# Fitting a minibinder to pyridoxamine 5'-phosphate oxidase

A phenylalanine on a beta strand sits at the centre of this site on pyridoxamine 5'-phosphate oxidase from *Subtercola boreus*. Around it lie an arginine, a serine-rich stretch and a short helix. The structures and binding changes described here were computed, not measured.

Target sequence: MTDTTTSNSGTSDSGTSDSGSGVEKVAKLIKGFRFAMMTTRSADAKLVARPLTVQDVEFDGDLWFIVARDSHEIAEITADAVVNVSFSSSDTWVSLSGLAEQVDDDAKLKELWNPAVDAWFPNGPEDPNATLVKFVSDSAEYWDTPGGRVATVFSLLKSRVTGTPYDGGENEKVEL

Starting 77-residue minibinder: HSESEARRERREEMMEAAKKKYDKNQQAAYNVWDNAVEDPGGKMSPAQKRAGQEQAMQMFVQNQQQHQRLMAEAMAQ

Folding the sequences together gives this model.
Amino acid sequence: MTDTTTSNSGTSDSGTSDSGSGVEKVAKLIKGFRFAMMTTRSADAKLVARPLTVQDVEFDGDLWFIVARDSHEIAEITADAVVNVSFSSSDTWVSLSGLAEQVDDDAKLKELWNPAVDAWFPNGPEDPNATLVKFVSDSAEYWDTPGGRVATVFSLLKSRVTGTPYDGGENEKVEL
Amino acid sequence: HSESEARRERREEMMEAAKKKYDKNQQAAYNVWDNAVEDPGGKMSPAQKRAGQEQAMQMFVQNQQQHQRLMAEAMAQ
């Protein structure tokens, strides 16, 4: 299988939505990361973060995580769904803002099941403690070198592609 | 000028060294992760695989913390 569209693709997609180019950019930037940091709000109103394993799935605006049902992050996102998911390396940084929710979907859980998860859930995808967290991103900000330190903020909400007054094409470049 | 060229050059050298160290250490964390997941010898128990995966995540976090400290030291020049 050949690589997904490269950075120099001239593909026009203005008719498909404003989120198409932003989603593709984030997908390219986060490709190859094994870990992301998820920040949640704890019961004592602090922002707390932990690493989570990134599933090997093309980013389409959503991220999926397989977690234990009794984990701290499940309790925290249930109390406050607003989260951040971030990726960082020595020359690439991506910050995704959005909402997280626990999802019961046996078919999706089996689809995403992989050897790393087997060690944590020996009973397999039928383990009652295995569950999904779906993260639905609504905006992204990134810094990417060596292409220069250009921070770009844009909306990733799918609803914004319908032309609401809050334009889904609101992409802003922030120089740092 | 408010800062000598020697101090700026030292700061840049420290930042570049920190970057190289961070990249090397993160690759080491990824290698530990991949070994615990792939189990190339086929001999690891589930507990050993979990411990290796936990080790890799701890390394990932510790490497980020060390990188922050080294960058702060560079900026203090």
């Amino acid at each position: 299988m050949t690589d997904t569209t490269t950075s120099n693709s001239g593909t026009s997609d203005s008719g498909t939505s404003d989120s198409g180019s932003g989603v593709e950019k984030v997908a390219k930037l986060i490709k190859g990361f094994r870990f992301a940091m998820m920040t949640t709000r704890s019961a004592d109103a602090k922002l707390v973060a932990r690493p989570l394993t990134v599933q090997d799935v093309e980013f389409d605006g959503d991220l999926w995580f397989i977690v234990a049902r009794d984990s701290h992050e499940i309790a925290e996102i249930t109390a406050d769904a607003v989260v951040n998911v971030s990726f960082s390396s020595s020359d690439t940084w991506v910050s995704l803002s959005g909402l997280a929710e626990q999802v019961d979907d046996d078919a999706k859980l089996k689809e995403l099941w992989n050897p790393a998860v087997d060690a944590w859930f020996p009973n397999g995808p039928e383990d009652p403690n295995a569950t999904l967290v779906k993260f639905v991103s609504d905006s992204a900000e990134y810094w990417d070198t060596p292409g220069g330190r250009v921070a770009t903020v844009f909306s990733l909400l799918k609803s914004r592609v319908t032309g609401t007054p809050y334009d889904g094409g609101e992409n802003e470049k922030v120089e740092l | 000028h408010s800062e000598s060229e020697a101090r700026r050059e030292r700061r840049e050298e420290m930042m570049e060294a920190a970057k190289k160290k961070y990249d090397k250490n993160q690759q080491a964390a990824y290698n530990v992760w991949d070994n615990a997941v792939e189990d190339p010898g086929g001999k690891m128990s589930p507990a050993q695989k979990r411990a290796g995966q936990e080790q890799a995540m701890q390394m990932f976090v510790q490497n980020q913390q060390q990188h922050q400290r080294l960058m702060a030291e560079a900026m203090a020049q």

Both binder helices initially touched that phenylalanine, F35. Helix 1 also met target R34 and S90, while helix 2 reached from target W120 to S88. Each trial made replacements in the current lead, the best binder up to that point.

## Trial 1: Y30→D/S45→T/M57→I

The Y30→D/S45→T/M57→I variant's predicted affinity increased. On helix 1, D30 traded tyrosine's packing against target R34 and F35 for a salt bridge to R34, a plausible source of the gain. On helix 2, I57 kept target F35 and P51 but lost L52, while loop position 45 stayed off the interface. All three replacements were carried forward, their separate contributions unknown.

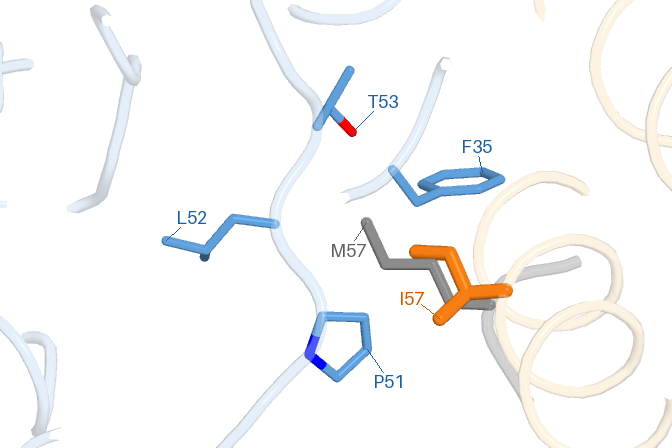
M57→I beside target F35, P51 and L52, with the old side chain gray, the new one orange and target residues blue. Dashes in these pictures mark polar contacts in a single prediction; the text follows the consensus of the predictions, so the two can differ.

## Trial 2: Y22→L/D30→N

For Y22→L/D30→N, the prediction was reduced binding. On helix 1, L22 still lay against target S89 and S90. Neutral N30 touched target R34 without a salt bridge, suggesting that the charge mattered, although losing the ring at binder position 22 may also have hurt.

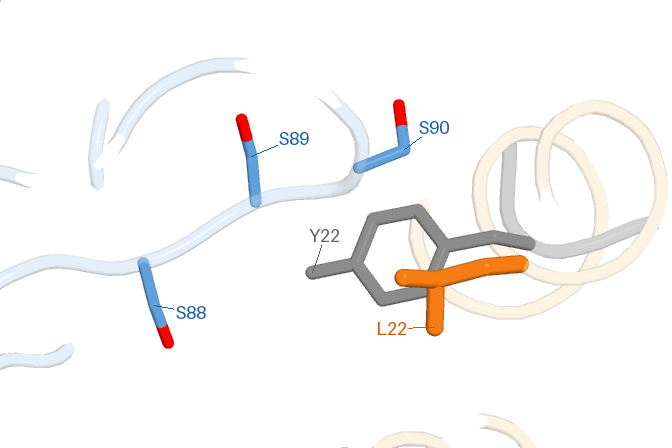
Y22→L beside target S88, S89 and S90.

## Trial 3: K19→L/D34→K/K49→R

Put simply, K19→L/D34→K/K49→R made the modelled binder stick far less tightly. The salt bridges from binder K19 to target D91 and from binder D34 to target R34 disappeared, and R49 only grazed the target's helix. Placing a positive lysine near target R34 probably added repulsion.

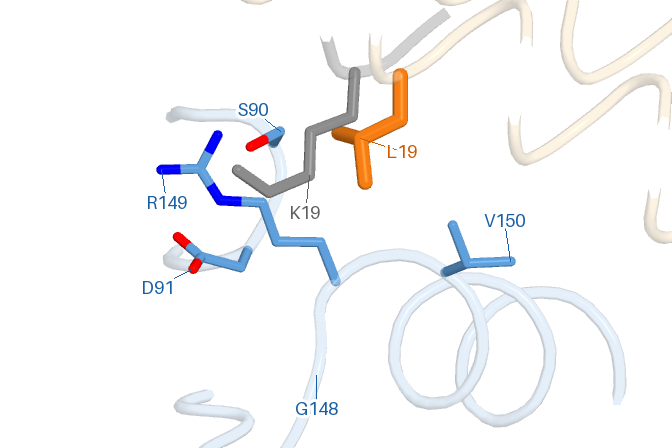
K19→L beside target S90, D91 and V150.

## Trial 4: I57→P/F60→W

Carrying I57→P/F60→W, the computed complex appeared more stable than the current lead's. Where F60 had touched only target F35, the larger W60 also reached A36, M37 and P51, and hydrogen-bonded to the backbone of target S88. Proline often strains a helix, yet P57 kept its contact with target F35 and P51. Both helix 2 replacements were kept.

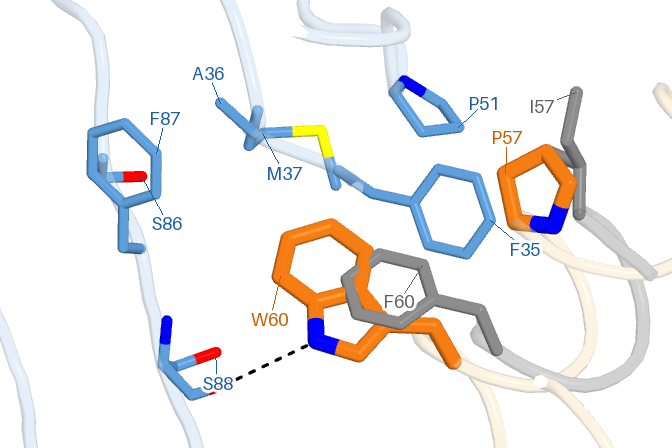
I57→P/F60→W beside target F35, A36, M37, P51 and S88.

## Trial 5: V37→K/Q58→I/W60→N

V37→K/Q58→I/W60→N seemed to diminish predicted affinity sharply. The binder could not be placed reliably, so only the old contacts offered clues. Asparagine was probably too small to replace binder W60, and lysine introduced a charge where V37 had met nonpolar target P115 and A116. Binder Q58 had made no lasting contact.

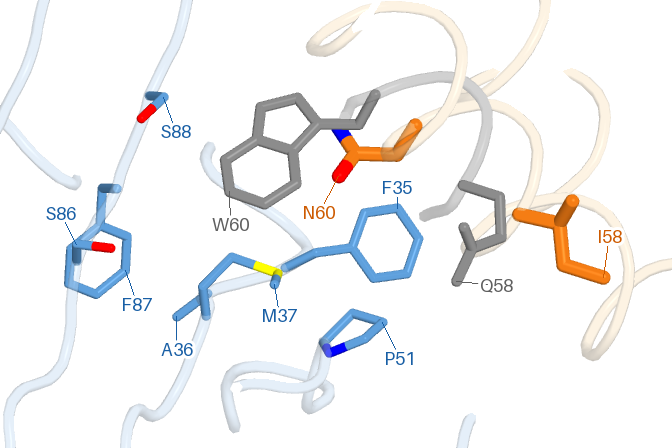
Q58→I/W60→N with target F35, M37, P51 and S88.

## Trial 6: D30→K/D34→W/W60→F

The D30→K/D34→W/W60→F variant's computed affinity decreased greatly, and its docking was uncertain. It removed the acids that had paired with target R34, reversing the charge of one, and gave up the ring NH that could bond to target S88. Any of these could have contributed.

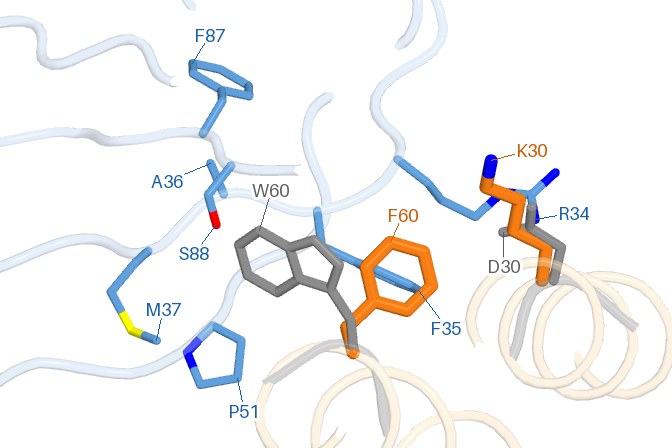
D30→K/W60→F, overlaid on the current lead's pose, with target R34, F35 and S88.

## Trial 7: Y22→P/K49→M/P57→I

The prediction for Y22→P/K49→M/P57→I was much weaker binding. The binder shifted, P22 lost tyrosine's hold on target S89 and S90, and M49 only brushed target A119. Isoleucine had served at binder position 57 earlier, so proline disturbing helix 1 was a likelier cause.

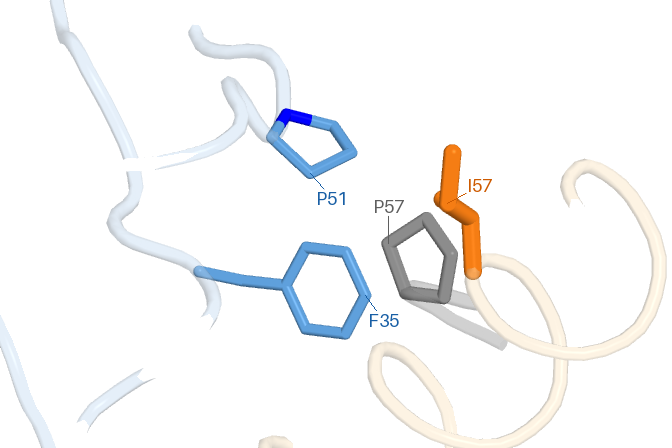
P57→I beside target F35 and P51.

## Trial 8: R50→I

R50→I left the modelled binder sticking about as tightly as before. This helix 2 position lost its hydrogen bond to the backbone of target A119 but still rested against A119 and W120. Nonpolar contact apparently sufficed, though without a gain the current lead kept R50.

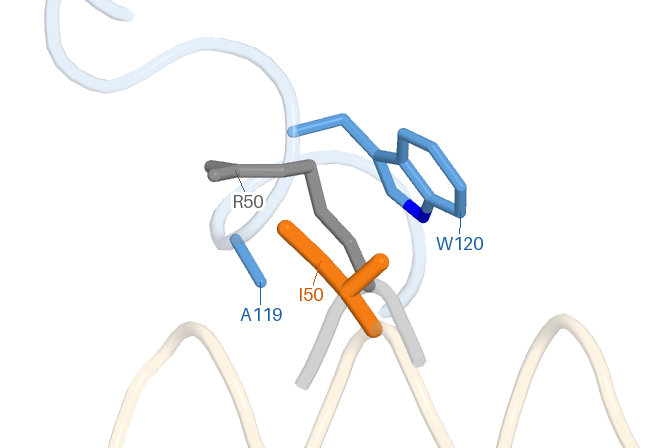
R50→I beside target A119 and W120.

## Trial 9: W33→H

With W33→H, the predicted complex appeared less stable than the current lead's. On helix 1, histidine retained target R34, F35 and T53 but no longer reached A116. The larger tryptophan probably helped by spanning the gap between the target's strands and its helix.

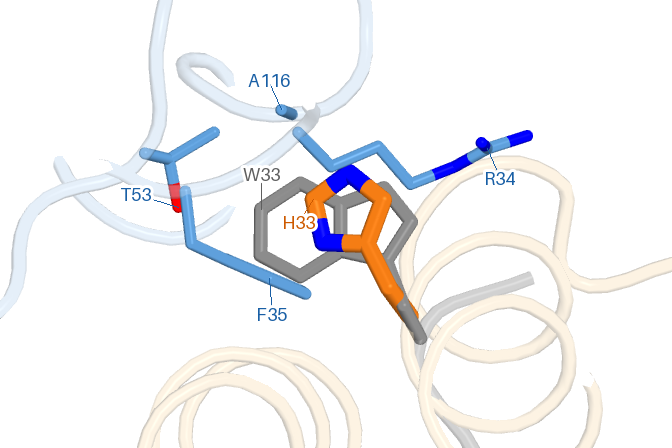
W33→H beside target R34, F35, T53 and A116.

## Trial 10: D23→E/D34→N/E54→Q

D23→E/D34→N/E54→Q seemed to lower computed affinity. Binder N34 offered target R34 a hydrogen bond in place of a salt bridge, again pointing to the value of charge there. E23 lost a faint contact with target S90, and Q54 stayed against target W120. Binder W60 and H67 also lost hydrogen bonds to the target's backbone, so the cost may have been spread out.

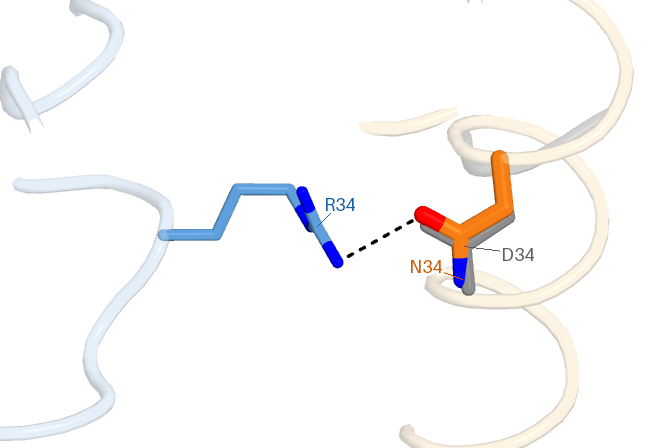
Binder D34→N beside target R34.

## Trial 11: W60→V/Q64→R

The W60→V/Q64→R variant's predicted affinity fell steeply. Of tryptophan's broad footprint, little V60 kept only target F35. R64 still hydrogen-bonded to target S88, though no longer to S89. Lost packing at binder position 60 was a likely cause, but the arginine's effect was not isolated.

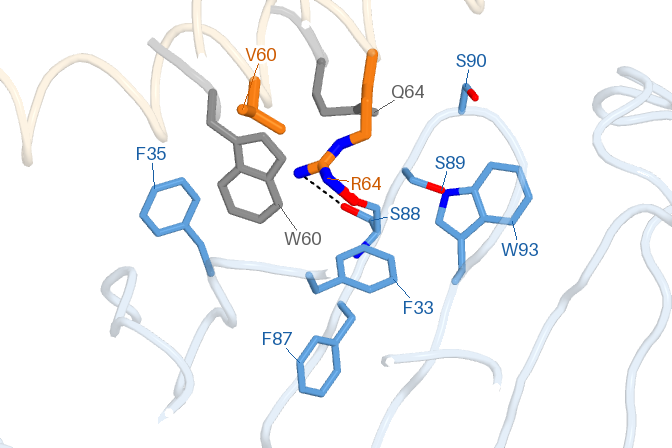
W60→V/Q64→R beside target F35, S88, S89 and W93.

## Trial 12: Q64→N

For Q64→N, the prediction was enhanced binding. The shorter amide on helix 2 gave up target S89, kept its hydrogen bond to the S88 backbone and added one to that serine's side chain. Its reach apparently suited S88 better, and N64 joined the current lead.

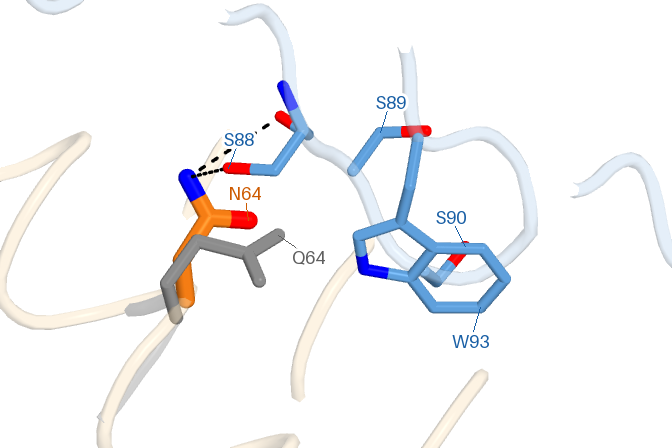
Q64→N beside target S88, S89, S90 and W93.

## Trial 13: R50→W/V61→M

R50→W/V61→M made the modelled binder hold on far less tightly. W50 kept target A119 and W120, and M61 kept target M37 and P51, but binder W60 lost touch with P51. Crowding was possible, though the contacts did not explain so large a drop.

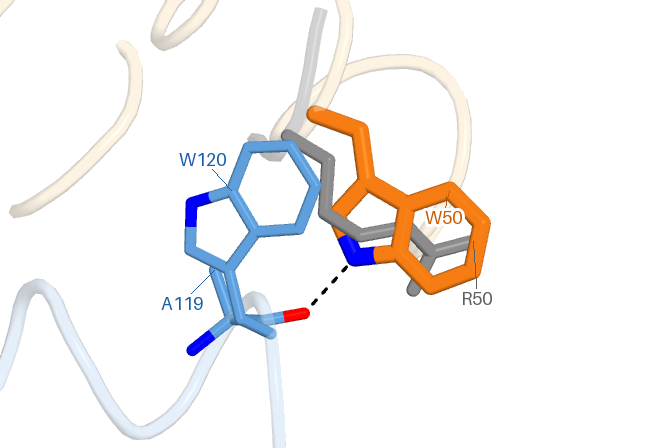
R50→W beside target A119 and W120.

## Trial 14: R50→L/E54→I/N64→E

Carrying R50→L/E54→I/N64→E, the computed complex appeared far less stable than the current lead's, and no trustworthy arrangement emerged. Binder R50 and E54 had both lain against target W120. Since position 50 had tolerated isoleucine, suspicion fell more on I54, or on a longer, charged E64 near target S88.

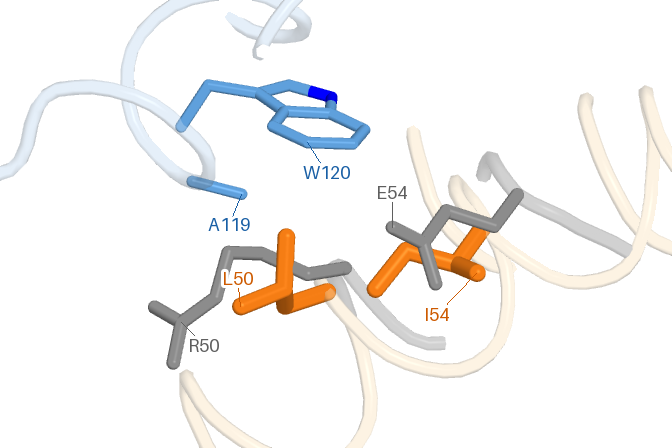
R50→L/E54→I with target A119 and W120.

## Trial 15: W60→F

W60→F seemed to diminish predicted affinity. Phenylalanine held target F35 but lost A36, M37, P51 and the hydrogen bond to the S88 backbone. This lone reversal showed that the tryptophan itself contributed, probably through both its size and its ring NH.

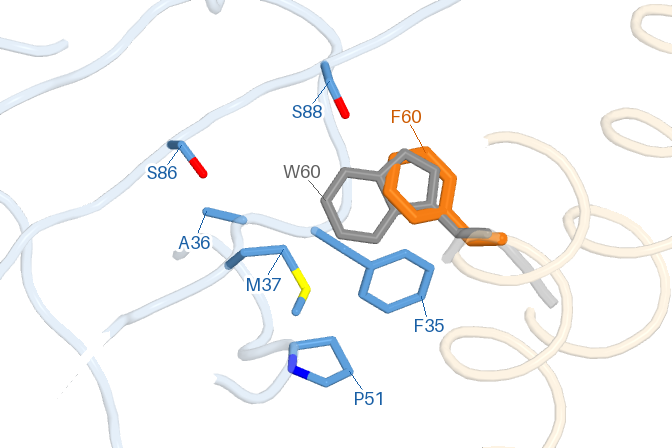
W60→F beside target F35, A36, M37, P51 and S88.

## Trial 16: W60→Y

The W60→Y variant's expected affinity decreased greatly. Tyrosine likewise touched only target F35, and neighbouring binder residues A56 and V61 lost target F35 and P51, respectively. Its hydroxyl did not restore the bond to target S88 and may have fitted poorly on this largely nonpolar patch.

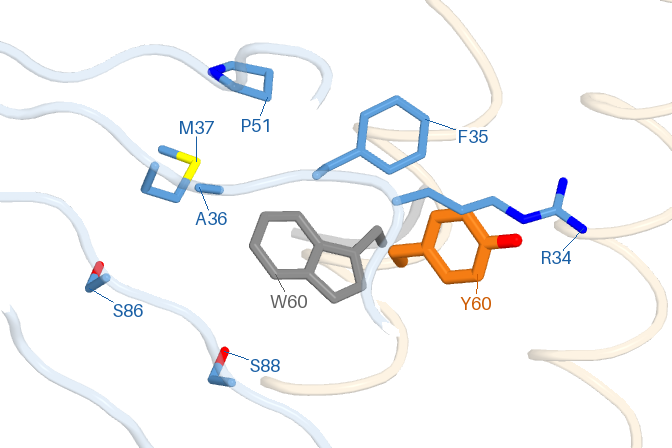
W60→Y beside target F35, M37, P51 and S88.

## The final design

The best design came from trial 12. It carried Y30→D/S45→T/M57→P/F60→W/Q64→N and was predicted to bind far better than the starting binder, with a confidently modelled interface.

Final sequence: HSESEARRERREEMMEAAKKKYDKNQQAADNVWDNAVEDPGGKMTPAQKRAGQEQAPQMWVQNNQQHQRLMAEAMAQ

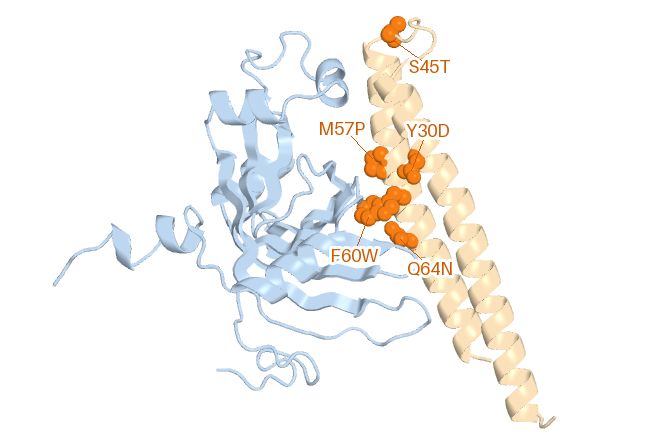
The final complex, with the target pale blue, the binder pale orange and side chains that differ from the start as orange spheres.

## What this target wants

Around target F35, the predictions favored tryptophans at binder positions 33 and 60. W33 reached across to target A116, while W60 covered the patch formed by target F35, A36, M37 and P51 and bonded to the S88 backbone. Proline was accommodated nearby at binder position 57, though its own benefit was never isolated.

At the polar edges, they favored asparagine at binder position 64 to bond with target S88, and aspartates at binder positions 30 and 34 to pair with target R34. The case for the acids rested on combined replacements. Against target A119 and W120, binder position 50 accepted either arginine or isoleucine.

The predictions argued against shrinking either tryptophan. Less directly, they discouraged neutral or positive replacements for the aspartates, proline at binder position 22, and added bulk at binder positions 50 and 61 together.